Q: What is the target, and where is the site?

A: It is a bacterial DUF11 domain-containing protein, possibly just one domain of it. An antibody Fv addresses a patch of strands and adjoining loops. All structures and binding effects here are a prediction model's estimates, not measurements.

Q: The target sequence is: MASGKLGTADLVATTLTTIYTVPALKVASYSISVCNRTNASIALRLAESVDATPGLSEYIEYDMSIPANGVLERTGRVLDAGKLIVAYASATGISININGYEE

The starting Fv is: VH: DVQLQESGPSLVKPSQTLSLTCSVTGDSIINGFWSWIRKFPGNRLEYMGYVDNFGETEYNPSLKSRISITRDTSKNQYYLDLNSVTTEDTATYYCANIYFEYWGQGTLVTVSA VL: DIVLTQSPATLSVTPGNSVSLSCRASQSIDRSLHWYQQKSHESPRLLIKYASELESGIPSRFRGRGRGTRFRLSINSVETEDFGMYFCQQNYSWLKTFGGGTKLEIK

Backbone model:
Amino acid sequence: MASGKLGTADLVATTLTTIYTVPALKVASYSISVCNRTNASIALRLAESVDATPGLSEYIEYDMSIPANGVLERTGRVLDAGKLIVAYASATGISININGYEE
Amino acid sequence: DVQLQESGPSLVKPSQTLSLTCSVTGDSIINGFWSWIRKFPGNRLEYMGYVDNFGETEYNPSLKSRISITRDTSKNQYYLDLNSVTTEDTATYYCANIYFEYWGQGTLVTVSA
Amino acid sequence: DIVLTQSPATLSVTPGNSVSLSCRASQSIDRSLHWYQQKSHESPRLLIKYASELESGIPSRFRGRGRGTRFRLSINSVETEDFGMYFCQQNYSWLKTFGGGTKLEIK
């Protein structure tokens, strides 16, 4: 049973990136923390999906501006076994961290 | 589908401000980042900058003292103003989204006396 | 700025032959390199995204490869519709930059 840091990524521009996959037989309760380390805004797509290529209905952020040196927090998220957190950014410089626990 | 179209004058005199409009149809400009690009004679392309979905901008440092990108969300348009132009600003100007998935047709602007 | 250097500047080819175009980045951009075709009086058309991913609707004779600082676009068995300008473009940083272009022309 993992608790604390569940996933982390430094996004590469325009690359669908799986940050975290909920392990088999687990349910994850988590928060998503996003940090833009650059001094220019970056567009972010963020999905909770069934596979690594999210459908449109699976996005919870779609080309949302993360301001220069800005942050985004999503809390109170729950996902079942095998589901993924996937991200996509318009440029390099976005850090994503997933924190929570698996039960 | 998203469509973009540039409009504005085709001739501008040196030292004046070059002003162009990009009209966007098929999506609201508050849903994305919108760019200006230009192509010089001789086929060199230069990214000029963008306006984001909150109206904040970033500009190519080579143009920063002369460029302004603005928008009017009620008209679903965004704009380019380039101050103090010279003949070296003669180019075909394009609008495009941040991912370069959608481009306007381009508009040639000539800067001459 | 991330400088992209394309070579050659001009490439003359007889249809049916194969060609390869080069793009070099001044720093590592991982796979954040894209290839565009532009014909006269048209907007640029995306061919290859993310160094090697063929865009939907683009013929399989186009192929991209590379990572880091060195990238290539190959066209197997060039067809008459392929003549025009080819640009590499990077989006690794927010400040997008383009290569100087390669003109593909009929021999």

How are residues identified?

A: Numbering is sequential along each chain, not by an antibody scheme. Binder residues are marked heavy or light; all others are the target's. Each candidate modifies the parent sequence, the best design so far.

Q: Heavy Ile98 rests against Ser90. Would changing isoleucine 98 to tyrosine make a stronger or weaker binder?

A: Much weaker, the model predicts. It finds no reliable pose, perhaps because the ring needs more room than this spot offers.

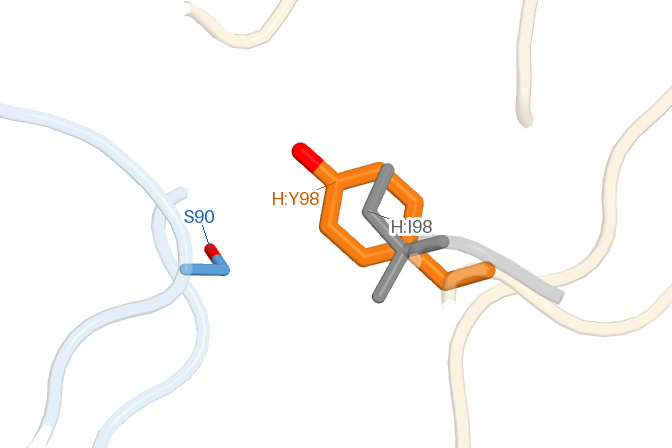
Heavy isoleucine 98 to tyrosine beside Ser90, with old side chains gray, new ones orange and target residues blue. Here and below, any dashes link polar atoms that lie close in one sampled model; the description keeps to bonds found in a majority of the models.

Q: Heavy Tyr99 contacts Thr14, Arg45, Tyr88 and Ser90 and hydrogen-bonds to Asp63; light Lys96 grazes Ser90. True or false: heavy tyrosine 99 to phenylalanine with light lysine 96 to arginine would cost binding.

A: False; predicted binding improves, and both substitutions enter the parent sequence. The ring gives up Thr14 and its hydrogen bond but adds Ala43 and Ala89. Light Arg96 hydrogen-bonds to the Ser90 backbone, and heavy Glu101 gains a salt bridge with Arg45. Either substitution could be responsible.

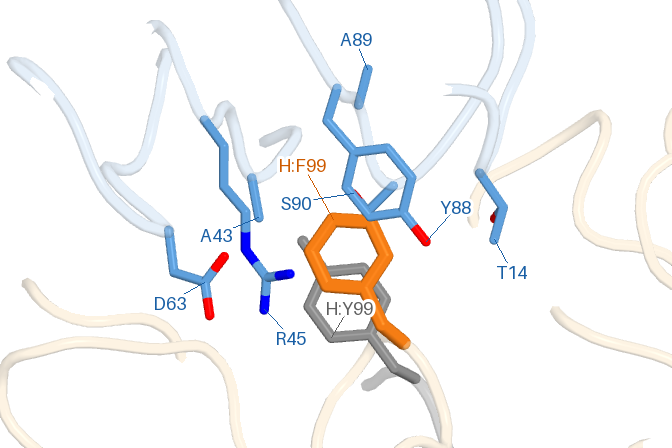
Heavy tyrosine 99 to phenylalanine among Ala43, Arg45, Asp63 and Tyr88.

Q: Heavy Glu101 holds that salt bridge, and light Tyr50 lies against Val12 and Thr15. With heavy glutamate 101 to aspartate and light tyrosine 50 to phenylalanine, is binding tightened or loosened?

A: Loosened, by the look of the prediction. The phenylalanine keeps both contacts, but the shorter aspartate hardly reaches Arg45, making the lost bridge the likelier cause.

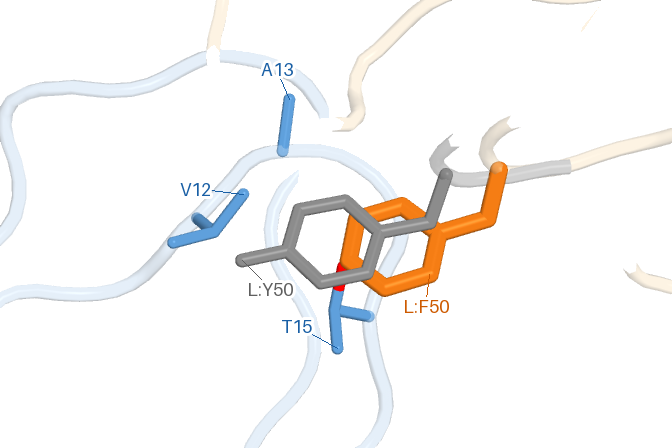
Light tyrosine 50 to phenylalanine near Val12 and Thr15.

Q: Again replacing the ring on Val12 and Thr15, would light tyrosine 50 to arginine be stronger or weaker?

A: Stronger, as modelled, and it is carried forward. The arginine leaves Val12 but lies along Thr15 and hydrogen-bonds to it, suggesting this loop welcomes a long polar partner.

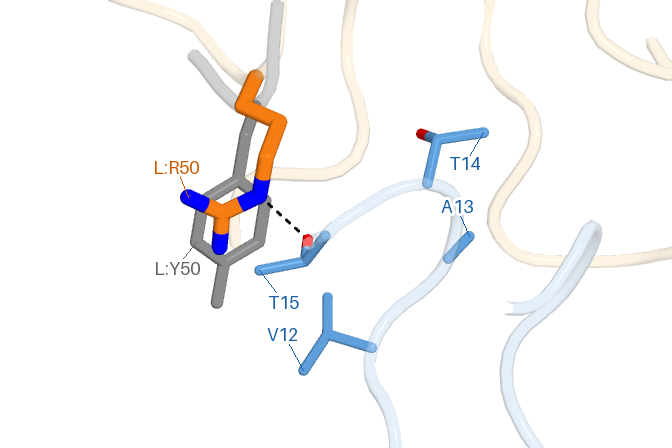
Light tyrosine 50 to arginine near Val12 and Thr15.

Q: Heavy Gly32 brushes Asp63, and light His34 brushes Thr14. True or false: heavy glycine 32 to proline with light histidine 34 to alanine would cost binding.

A: True, predicted binding falls. Neither new residue holds a contact, and light Arg50 loses its hydrogen bond to Thr15. Proline may strain the loop, or alanine may remove support.

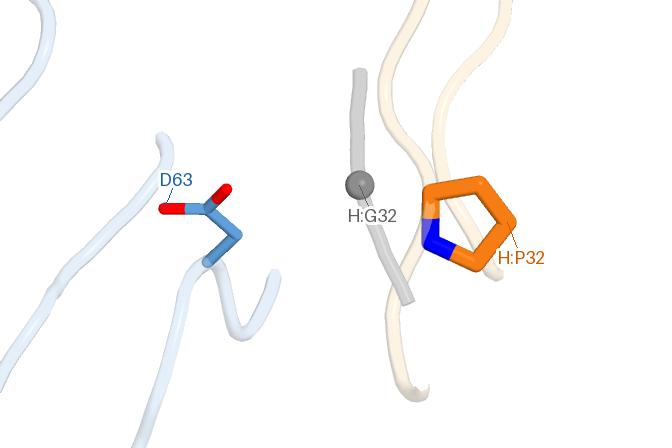
Heavy glycine 32 to proline near Asp63.

Q: Heavy Phe54 covers Met64 and Ser65; light Tyr92 touches Thr92, with a hydrogen bond between their backbones. Do heavy phenylalanine 54 to tyrosine and light tyrosine 92 to asparagine tighten or loosen binding?

A: Seemingly neither, in the model, so the parent sequence stays. Heavy Tyr54 keeps only Ser65, while light Asn92 retains the backbone bond and trades packing for another hydrogen bond. Losses and gains may cancel.

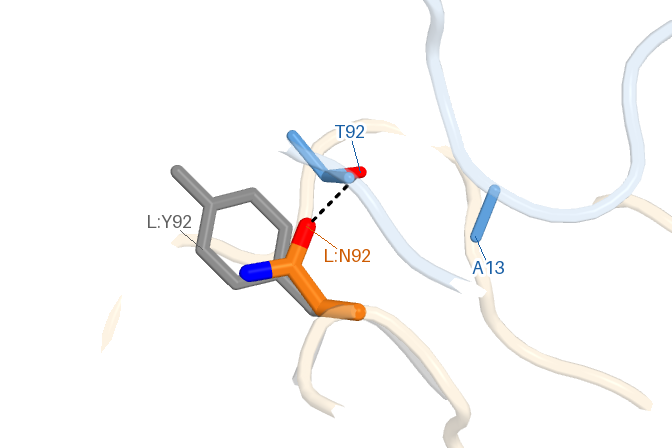
Light tyrosine 92 to asparagine near Ala13 and Thr92.

Q: Heavy Phe99 now touches Thr14, Ala43, Arg45, Asp63 and Tyr88 through Ser90. Would heavy phenylalanine 99 to leucine be stronger or weaker, paired with light tyrosine 92 to phenylalanine at the Thr92 contact?

A: Weaker, by prediction. Light Phe92 preserves its contacts, but leucine reaches only Tyr88 and Ser90, probably underfilling the space.

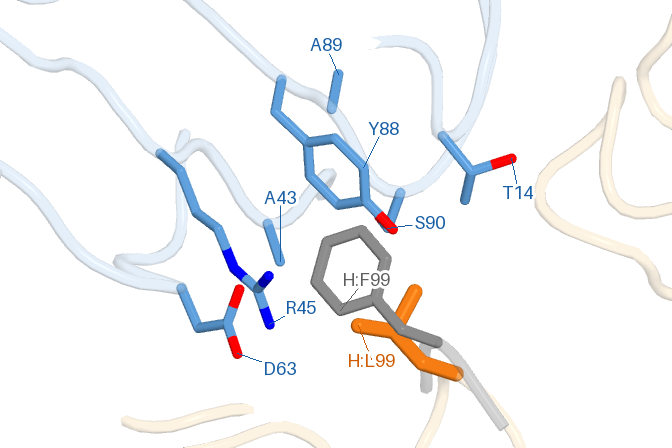
Heavy phenylalanine 99 to leucine among Ala43, Arg45, Tyr88 and Ser90.

Q: Heavy Asn31 skims Tyr62 and Asp63. True or false: heavy asparagine 31 to leucine, with the broadly packed heavy phenylalanine 99 to arginine, would cost binding.

A: True, a large loss is predicted, with no dependable pose. A positive charge beside Arg45 is a plausible cause, though the leucine may contribute.

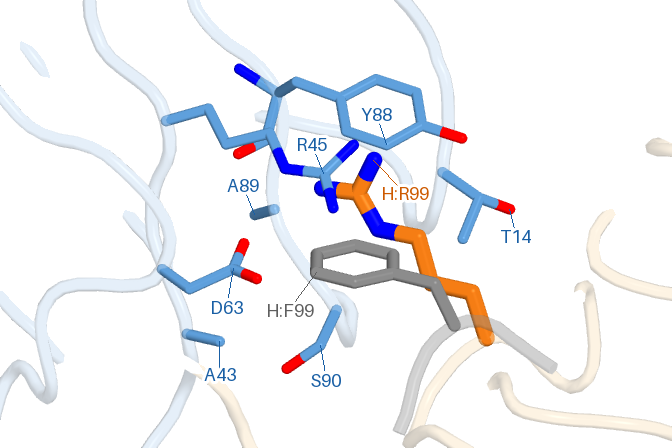
Heavy phenylalanine 99 to arginine, laid onto the earlier design's pose near Arg45 and Asp63.

Q: Heavy Phe33 sits on Ser41, Ile42, Ala43 and Ser65. Does heavy phenylalanine 33 to asparagine tighten or loosen binding?

A: Loosened, according to the model. Asparagine hydrogen-bonds to the Asp63 backbone, which apparently cannot replace a ring's broad cover.

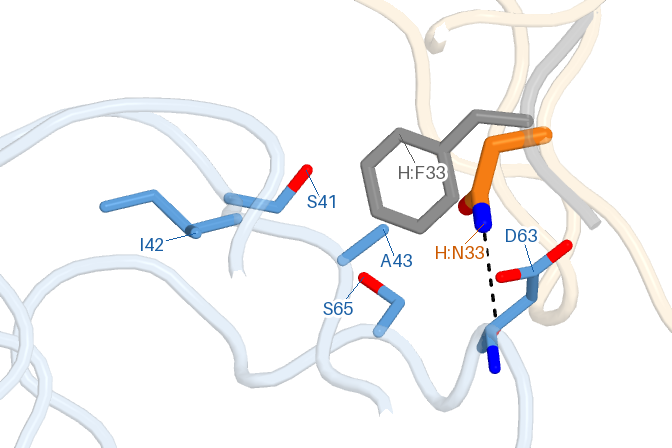
Heavy phenylalanine 33 to asparagine near Ser41, Ala43 and Asp63.

Q: Light Arg96 hydrogen-bonds to the Ser90 backbone. Would light arginine 96 to serine be stronger or weaker?

A: The prediction is weaker. Serine makes no lasting contact, presumably being too short to span the gap.

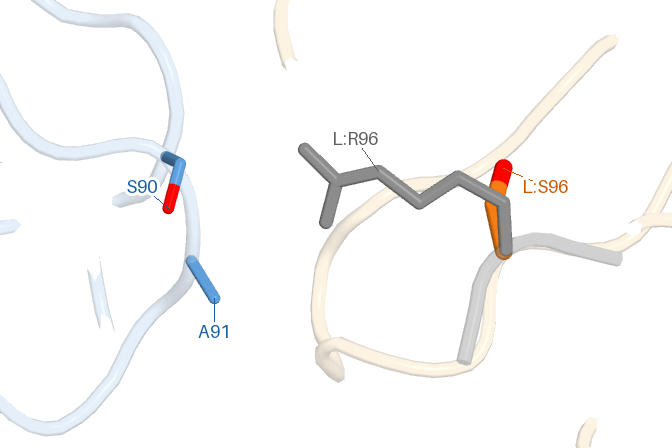
Light arginine 96 to serine near Ser90 and Ala91.

Q: True or false: heavy phenylalanine 99 to alanine, removing the ring between Arg45 and Tyr88, would cost binding.

A: True, computed binding drops sharply. Alanine only grazes Tyr88, and this lone substitution suggests the ring is an anchor.

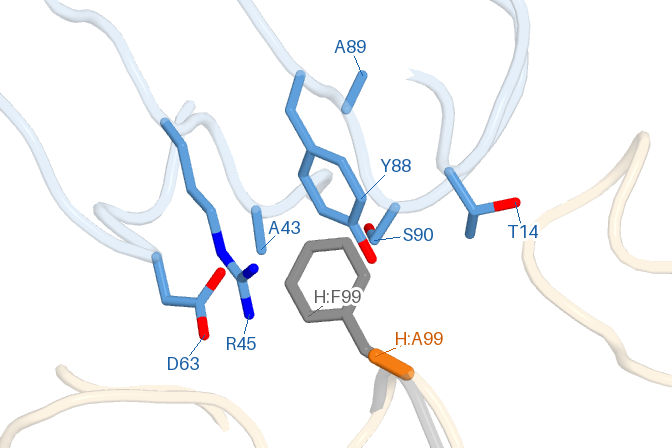
Heavy phenylalanine 99 to alanine among Ala43, Arg45 and Tyr88.

Q: Heavy Tyr50 hydrogen-bonds to Ser41's side chain and backbone. With heavy tyrosine 50 to phenylalanine, is binding tightened or loosened?

A: Neither, the model suggests, and the parent sequence stands. Phenylalanine scarcely meets Ser41, so those bonds may be worth little more than bonds to water.

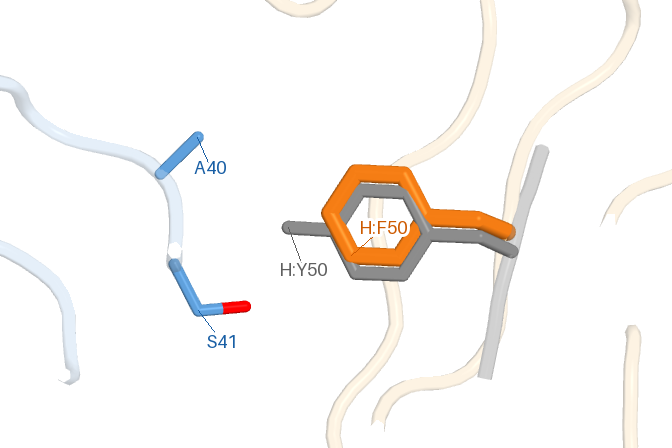
Heavy tyrosine 50 to phenylalanine near Ala40 and Ser41.

Q: Light His34 brushes Thr14, and light Asn91 hydrogen-bonds to it. Would light histidine 34 to tyrosine with light asparagine 91 to tryptophan be stronger or weaker?

A: Weaker, as computed. The tyrosine hydrogen-bonds to Thr14, and the tryptophan contacts Ala13, Thr14 and the Ser90 backbone. But light Tyr92 loses its hold on Thr92, so the added bulk may displace existing contacts.

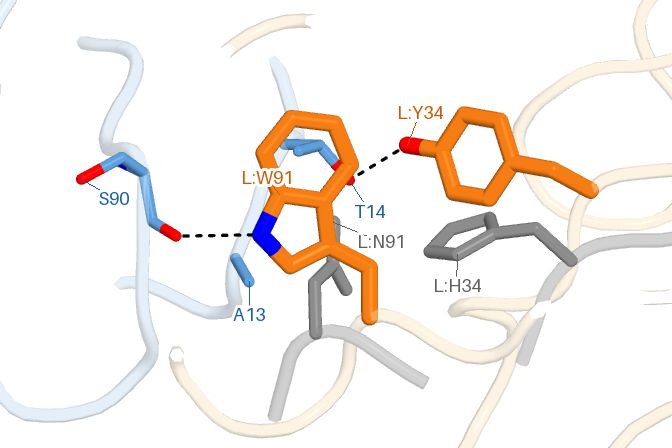
Light asparagine 91 to tryptophan and histidine 34 to tyrosine near Ala13, Thr14 and Ser90.

Q: Heavy Phe33 and heavy Tyr50 both meet Ser41. True or false: heavy phenylalanine 33 to serine with heavy tyrosine 50 to leucine would cost binding.

A: True, and the expected loss is severe, with no trustworthy pose. Removing both rings probably hollows out this part of the interface.

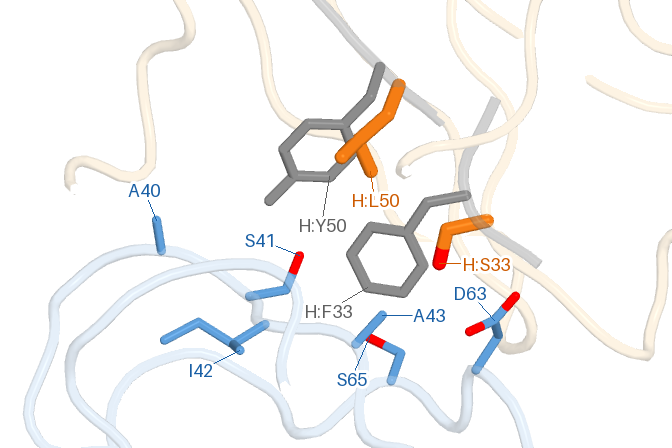
Heavy phenylalanine 33 to serine and tyrosine 50 to leucine near Ser41, Ile42 and Ala43.

Q: Heavy Asn53 touches Ser65 and hydrogen-bonds to its backbone. Does heavy asparagine 53 to threonine tighten or loosen binding?

A: Tightened, by the look of the model, and it joins the parent sequence. Threonine bonds to the Asp63 backbone instead. That exchange alone does not explain the gain.

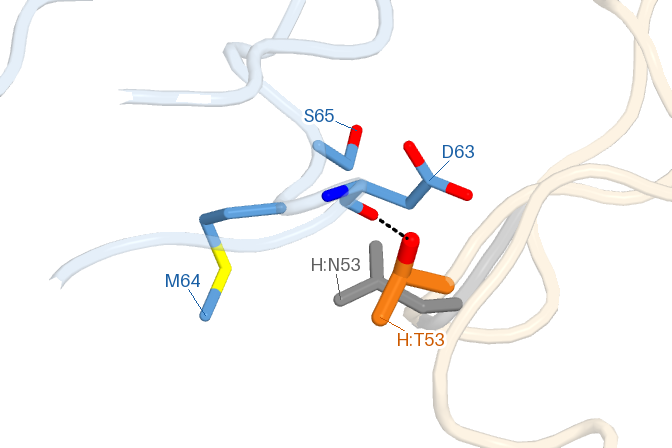
Heavy asparagine 53 to threonine near Asp63, Met64 and Ser65.

Q: Heavy Phe99's neighbours still include Ala43, Asp63 and Ala89. Would reverting heavy phenylalanine 99 to tyrosine be stronger or weaker?

A: Neither; predicted binding is comparable, and phenylalanine stays. Tyrosine regains the Asp63 hydrogen bond but leaves both alanines, and heavy Glu101 loses its bridge. This hints that light Arg96 drove the earlier paired gain.

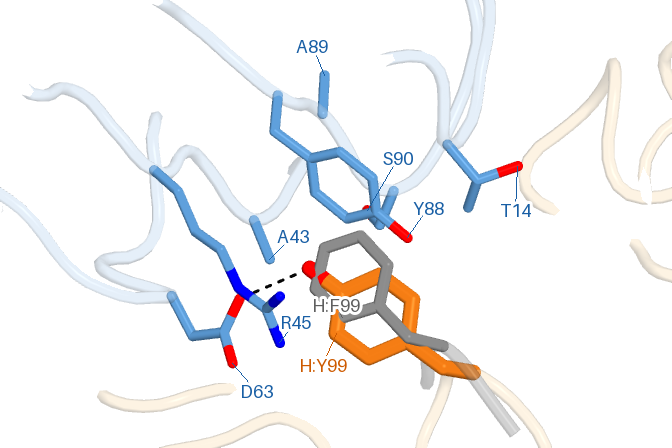
Heavy phenylalanine 99 to tyrosine among Arg45, Asp63 and Tyr88.

Q: Light Ser93 grazes Ala91. True or false: light serine 93 to tyrosine, with the widely contacting heavy phenylalanine 99 to leucine, would cost binding.

A: True, modelled binding falls steeply. Leucine again reaches only Tyr88 and Ser90, while the tyrosine merely grazes Ala91. The contacts leave unclear why this fares worse than the earlier leucine candidate.

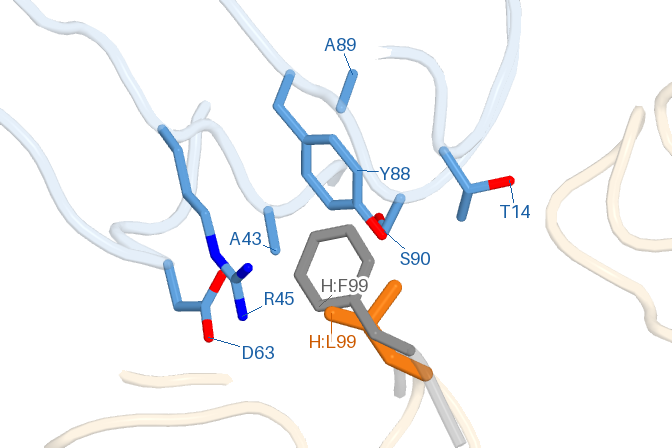
Heavy phenylalanine 99 to leucine among Arg45, Tyr88 and Ser90.

Q: Heavy Glu56 has no stable target contact. Does heavy glutamate 56 to aspartate tighten or loosen binding?

A: Seemingly neither, by prediction, so it is not kept. Aspartate also stays clear of the target, which probably explains the indifference.

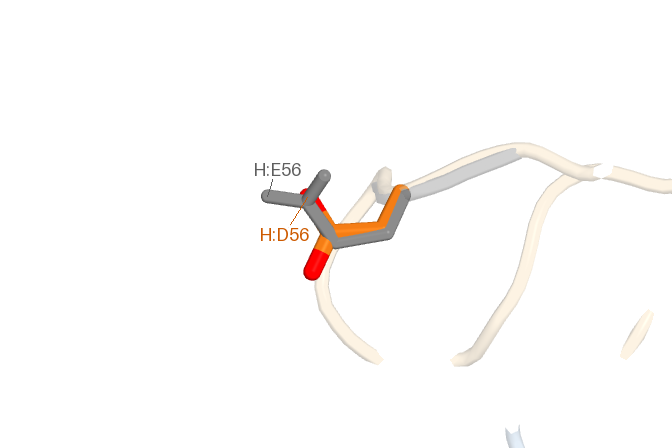
Heavy glutamate 56 to aspartate, with no target residue close enough to draw.

Q: Which design comes out best?

A: The one carrying heavy Thr53 and Phe99 with light Arg50 and Arg96. It is predicted to bind far better than the start, with a confidently modelled interface.

Its sequence is: VH: DVQLQESGPSLVKPSQTLSLTCSVTGDSIINGFWSWIRKFPGNRLEYMGYVDTFGETEYNPSLKSRISITRDTSKNQYYLDLNSVTTEDTATYYCANIFFEYWGQGTLVTVSA VL: DIVLTQSPATLSVTPGNSVSLSCRASQSIDRSLHWYQQKSHESPRLLIKRASELESGIPSRFRGRGRGTRFRLSINSVETEDFGMYFCQQNYSWLRTFGGGTKLEIK

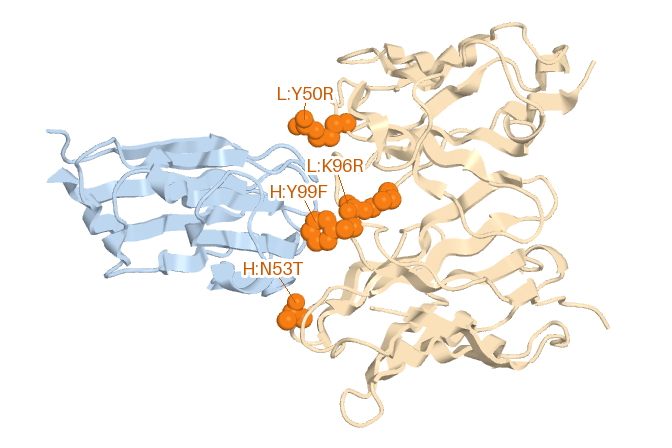
The final complex, target pale blue and binder pale orange, with side chains that differ from the start as orange spheres.

Q: What does this target want from a binder?

A: The predictions favor aromatic rings at heavy 99, phenylalanine or tyrosine against Arg45 and Tyr88, and at heavy 33, over Ser41 through Ala43. Around these they favor polar side chains with suitable reach: light Arg96 to the Ser90 backbone, light Arg50 to Thr15, heavy Thr53 to the Asp63 backbone and probably heavy Glu101 to Arg45. Heavy Tyr50's hydroxyl appears dispensable. They disfavor shrinking either anchoring ring, shortening light 96, placing tyrosine at heavy 98, and enlarging light 34 and 91 together.